Biochemist: The target is a GIY-YIG domain-containing protein from Flavobterium, possibly just one domain of it, and the binder is a 65-residue minibinder.

Target: MNYKEIIKETQGSLAKLSQQLNDIEIEIADTFEINSSNFNDVLNSHKKNIFKFPLIYTIEITDSSILRDFVEKYQNRPQGLKTSKFNYRDKEVPVQNTLYVGSTMKNFYGRLKQHLGLTGKSVYSMHLLRWDKQMTYTVKVKVYEIKNIKDHEVIITQNIVEAIEQQIWDKLQPIFGKKSGQL

Starting binder: SRGVEEFKRELARRAPSLNTYDDILDFLRRFGFTDEDDGERAANLFDSGKYDALYDLFREVERRQ

This is the structural model for those sequences.
Amino acid sequence: MNYKEIIKETQGSLAKLSQQLNDIEIEIADTFEINSSNFNDVLNSHKKNIFKFPLIYTIEITDSSILRDFVEKYQNRPQGLKTSKFNYRDKEVPVQNTLYVGSTMKNFYGRLKQHLGLTGKSVYSMHLLRWDKQMTYTVKVKVYEIKNIKDHEVIITQNIVEAIEQQIWDKLQPIFGKKSGQL
Amino acid sequence: SRGVEEFKRELARRAPSLNTYDDILDFLRRFGFTDEDDGERAANLFDSGKYDALYDLFREVERRQ
């Protein structure tokens, strides 16, 4: 194996990816809030937007004053619950309101239901309703469409989406979830 | 049963045409993901590109048939 050639090929791949990003636009497509007492009603009864995939989405708590109690309830969650990675040490109170940064190529509302604890018991997600002990709080959800500005029919590949998601993850420092795969 | 190599081959062939989450779930049901929870697990692994974990899940589901 020629390791110098591998380095050169890697440089070429990164340059190509950088060039593709010149044609990418990120546009907010929706922003909405859901109170925890209404998670099920809102998501099962609301008229849903039609999004152009891929998407990046963020979920945050609107009131930071409740974070200590919120995290305490998380720490007392049922054993065996497949929660997303918790990014703080035990007993540490988060300094950021962002709960999660994620992306999806084909499924937003189903993934959101999983995070809220409405479906997908065996899926890695936040599972909020499964451990929040009926605590009252509001989450704010932002949905971003990732588009090619030259040709809206060009498919945005998963590696481009992950690169963008990583930058957003670093800026928002979410309480839950791994930073997505790297280039 | 169709085996994991057939699943891989068909997934690679069909992935460009799976345009919605329902399309993904319908494809997965044809390969034995008939339990709703298993289907959601598999669809999330596919949507996130975690193919090795998806193939491990397929083997698990296949063994439970």

Where do they meet?

Structural biologist: Mainly along target residues T104 to N107, at Q114, and on the loop from G120 to S122. The binder's third helix supplies most contacts. All structures and outcomes here are computed, not measured, with binding predicted from how a model scores the interface.

Biochemist: What does the swap R41E do?

Structural biologist: Binder R41, in the third helix, rests against target S122. The candidate is predicted to bind worse. It has no reliable modelled placement, so contacts cannot explain why reversing the charge hurts.

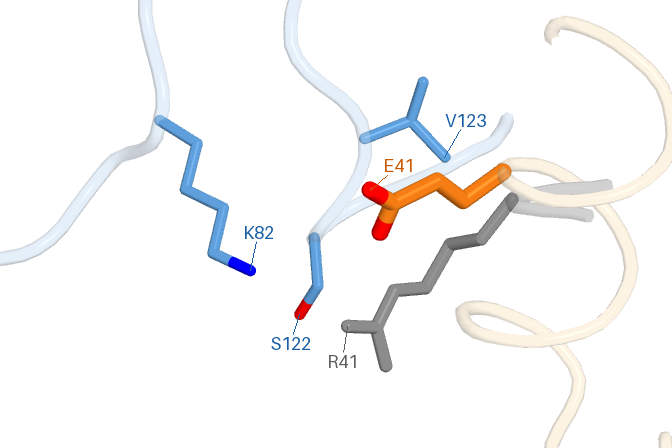
R41E near target K82, S122 and V123, with the old side chain gray, the new one orange and target residues blue. The close-ups each come from a single predicted structure, whose polar contacts are dashed; the text follows the consensus of the predictions, so the two can differ.

Biochemist: And L18F+S48E?

Structural biologist: Both binder residues hydrogen-bond through their backbones, loop residue L18 to target K106 and third-helix S48 to target Q158. The pair underperforms in silico. No dependable complex emerges, and neither swap can be blamed alone.

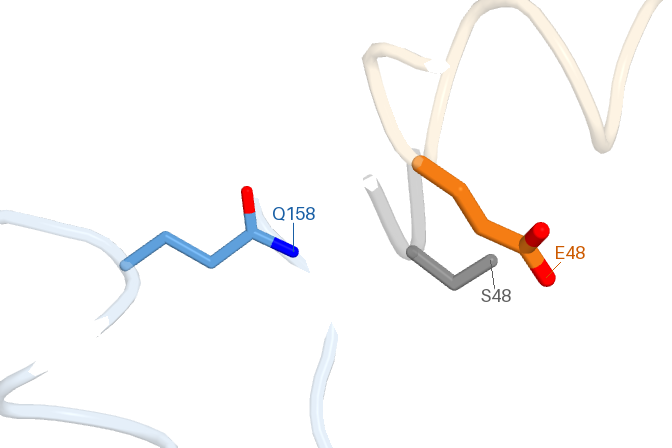
S48E beside target Q158.

Biochemist: What about D47L?

Structural biologist: Binder D47, in the third helix, touches target M105 and hydrogen-bonds to T104 and the backbone of M105 and K106. This is expected to be a weaker binder. Its placement is uncertain, but a leucine side chain cannot accept those hydrogen bonds, a likely cause.

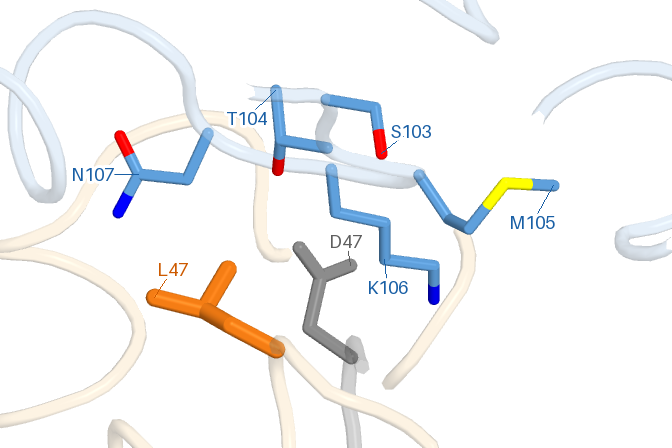
D47L with target S103 through N107.

Biochemist: How does Y21L fare?

Structural biologist: Binder Y21, in the second helix, lies against target N107. The candidate is inferior by the score, with no trustworthy arrangement to inspect. Perhaps a purely nonpolar side chain suits this polar patch poorly.

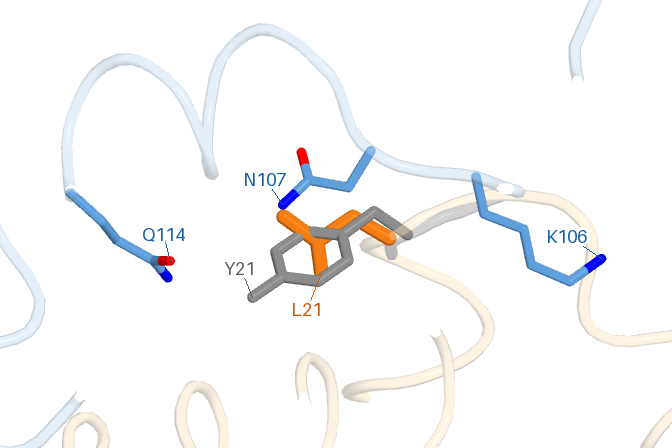
Y21L overlaid on the earlier design's pose, with target K106, N107 and Q114.

Biochemist: And L18Q?

Structural biologist: This replaces the leucine whose backbone bonds to target K106. It is predicted to bind worse, and its docking is unresolved. Glutamine has the same backbone atoms, so leucine may matter by shaping the binder's loop.

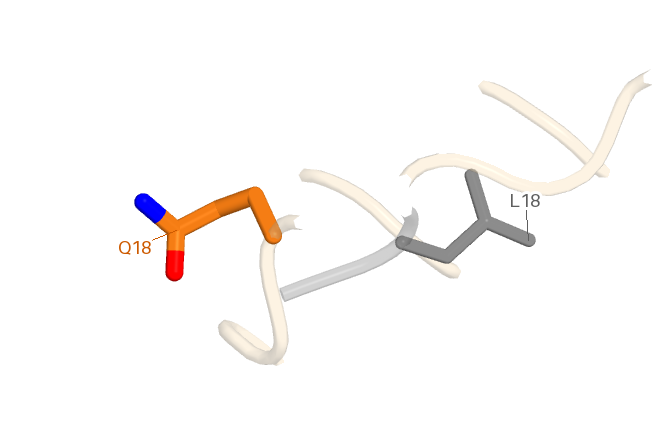
L18Q overlaid on the earlier design's pose, with no target residue close enough to draw.

Biochemist: What happens with S48W?

Structural biologist: Binder S48 has that backbone bond to target Q158. The candidate outperforms the start in silico and becomes the best design so far. W48 leans on target R111, plausibly because a broad aromatic ring suits arginine's flat, charged end. Binder A15 gains a backbone bond to target K106, binder Y21 reaches target G110, and binder E36 bonds to target T119. Binder I24, E40 and R41 give up earlier contacts, so the benefit may involve a wider resettling.

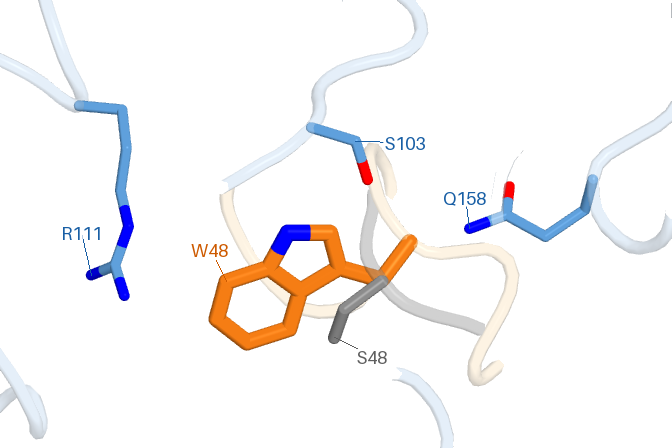
S48W with target S103, R111 and Q158.

Biochemist: With W48 carried forward, what about L18F+R41P?

Structural biologist: Binder L18 still bonds to target K106, while binder R41 now touches target V123. The pair is inferior by the score and cannot be placed reliably. Proline may disrupt the third helix, though its effect is not separated from that of L18F.

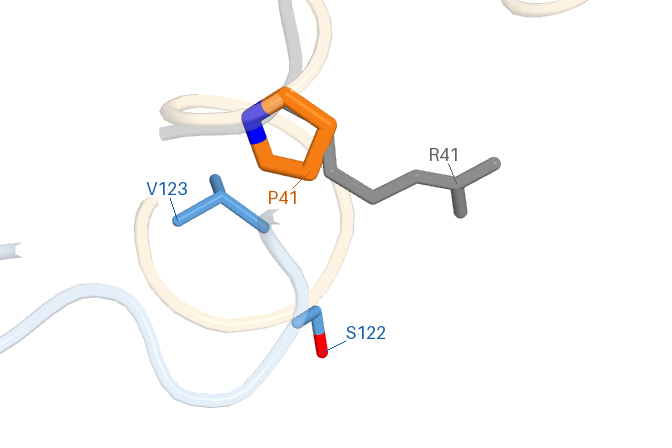
R41P beside target S122 and V123.

Biochemist: And L18G?

Structural biologist: This removes the side chain behind the same backbone bond. The candidate underperforms in silico. G18 makes no lasting target contact, binder A15 loses its bond to target K106, and binder D37 no longer rests against target K121. A looser loop would fit both this result and glutamine's.

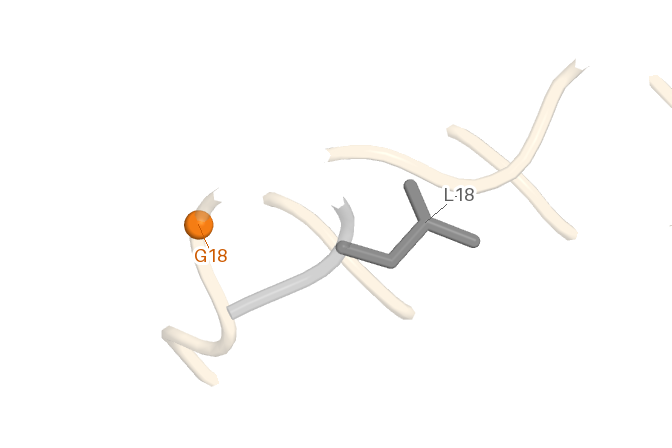
L18G with the old binder overlaid on the new pose and no target residue close enough to draw.

Biochemist: What does V4Y+E40A do?

Structural biologist: Binder V4, in the first helix, has no persistent target contact. Binder E40, in the third, hydrogen-bonds to target Q114 and T119 and touches T119 and G120. The pair is predicted to bind better, and both swaps are kept. Y4 stays off the interface, while A40 only grazes target Q114, G120 and V123. Binder E36 settles against target T119 and bonds to the G120 backbone, and binder I24 regains target K106, although binder D37 and D47 lose some contact. Alanine may make room for the target loop, but neither swap is tested alone.

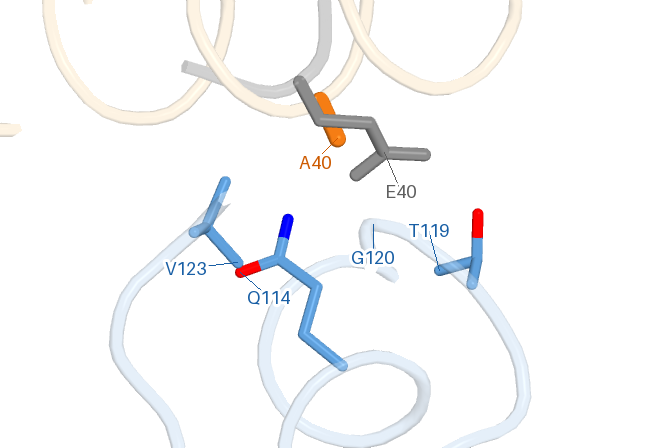
E40A with target Q114, T119, G120 and V123.

Biochemist: From there, how about Y21R?

Structural biologist: Binder Y21 lies against target N107 and G110. This is expected to be a far weaker binder, and it yields no convincing complex. Arginine may be too long, or repelled by nearby target K106 and R111.

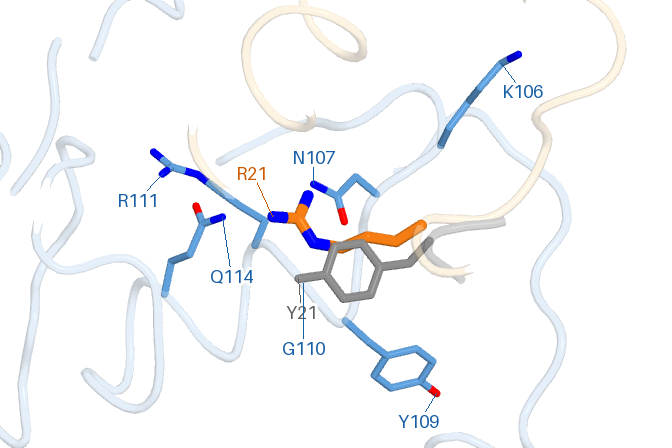
Y21R overlaid on the earlier design's pose, with target residues including N107, G110 and R111.

Biochemist: And Y21R+E36S?

Structural biologist: Besides that tyrosine, this replaces third-helix E36, which bonds to target T119 and the G120 backbone. It is far inferior by the score to the best design so far. Its placement is unsettled, and since Y21R alone costs so much, the serine's effect is unclear.

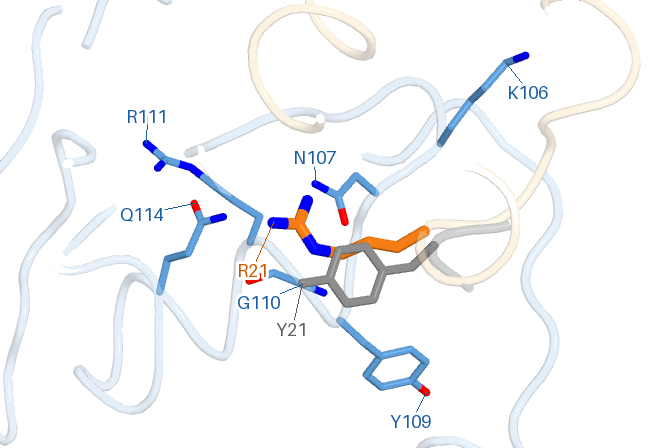
Y21R from the paired swap, overlaid on the earlier design's pose, near target N107, G110 and R111.

Biochemist: What about R41D?

Structural biologist: Binder R41 touches target V123. The candidate is predicted to bind worse. Yet D41 hydrogen-bonds to target Q114 and the backbone of K121, S122 and V123. The binder moves, its E36 loses the bonds to target T119 and G120, and its D37 trades the target's K121 backbone for that of G120. Those losses may outweigh the gains. Glutamate here also underperforms, so extra negative charge near binder E36 and D37 may be unfavorable.

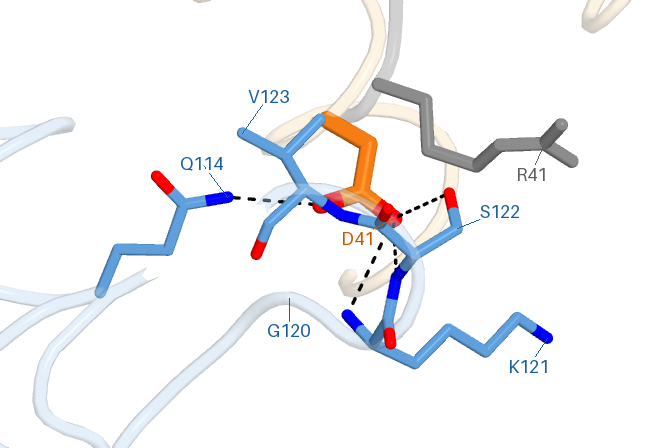
R41D with target Q114 and G120 through V123.

Biochemist: How does E36Y fare?

Structural biologist: Binder E36 holds target T119 and the G120 backbone. The swap underperforms by a wide margin in silico, leaving no credible placement. A bulky ring probably cannot reproduce the carboxylate's hydrogen bonding at this loop.

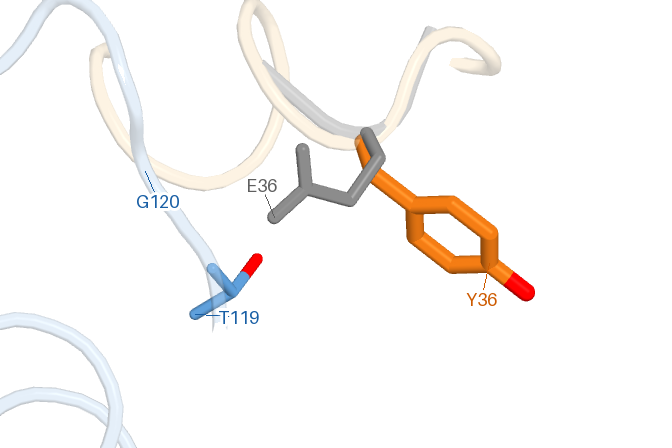
E36Y beside target T119 and G120.

Biochemist: And Y21T?

Structural biologist: Binder Y21 contacts target N107 and G110 without hydrogen bonds. This is expected to be a far stronger binder and becomes the best design so far. T21 still touches target G110 and now bonds to N107 and the backbone of Y109 and G110. Binder I24, D37 and D47 gain contact with target N107, G120 and M105, respectively, while binder E36 loses its bond to target T119. Threonine's short side chain likely puts a hydroxyl by the start of the target helix, where tyrosine's would overshoot and leucine and arginine offer none.

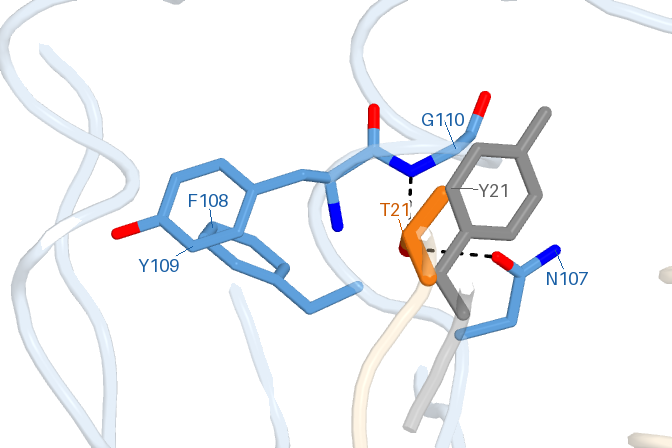
Y21T with target N107, F108, Y109 and G110.

Biochemist: Keeping T21, what does W48Y do?

Structural biologist: In this design, binder W48 lies against target Q182. The candidate is about level by the score, so tryptophan stays. Y48 hydrogen-bonds to target R111, suggesting that either aromatic can serve through different contacts.

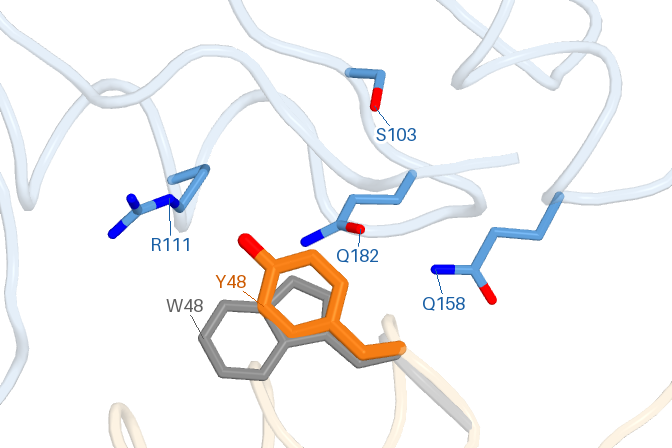
W48Y with target S103, R111, Q158 and Q182.

Biochemist: And A40L?

Structural biologist: Binder A40 lightly brushes target Q114, G120 and V123. The candidate is predicted to bind far worse and has no dependable docking. Branched, nonpolar leucine probably crowds a space that alanine fits and where glutamate can compensate with hydrogen bonds.

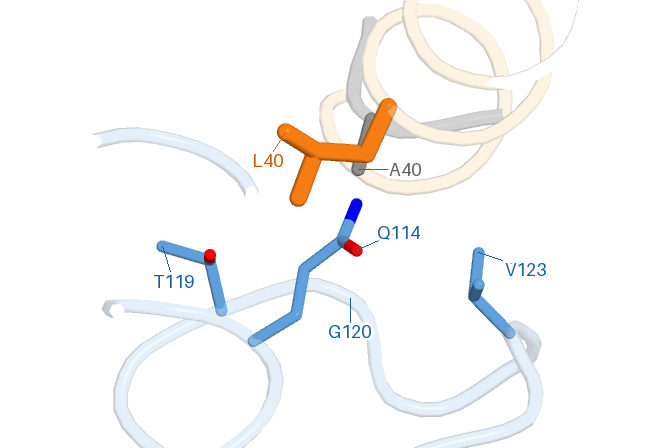
A40L with target Q114, T119, G120 and V123.

Biochemist: Which design is best overall?

Structural biologist: The one carrying V4Y+Y21T+E40A+S48W. It is predicted to bind far better than the start, with a confidently modelled interface.

Final binder: SRGYEEFKRELARRAPSLNTTDDILDFLRRFGFTDEDDGARAANLFDWGKYDALYDLFREVERRQ

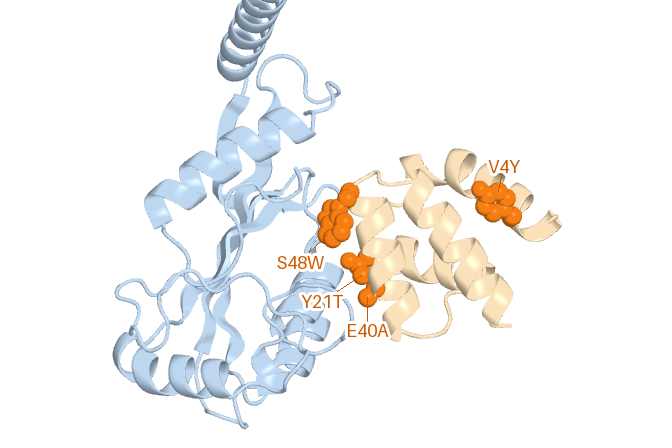
The final complex, with the target pale blue, the binder pale orange and side chains that differ from the start as orange spheres.

Biochemist: So what does this target want from a binder?

Structural biologist: The predictions favor polar side chains that reach its exposed backbone: threonine at binder position 21 for target Y109 and G110, aspartate at 47 for target M105 to N107, and glutamate at 36 for target G120. They also favor an aromatic at binder position 48, leucine at 18, arginine at 41 and probably a small residue at 40.

Other modelled contacts go untested by swaps. Binder D37 bonds to target K121 and S122, binder N44 bonds to target Q114, binder D22 forms a salt bridge with target K47, and binder A15, I24 and F46 gather around target K106.

On the binder, the predictions disfavor leucine at 21, 40 or 47, arginine at 21, tyrosine at 36, and glycine or glutamine at 18. They also disfavor acids at 41, even one that adds hydrogen bonds of its own.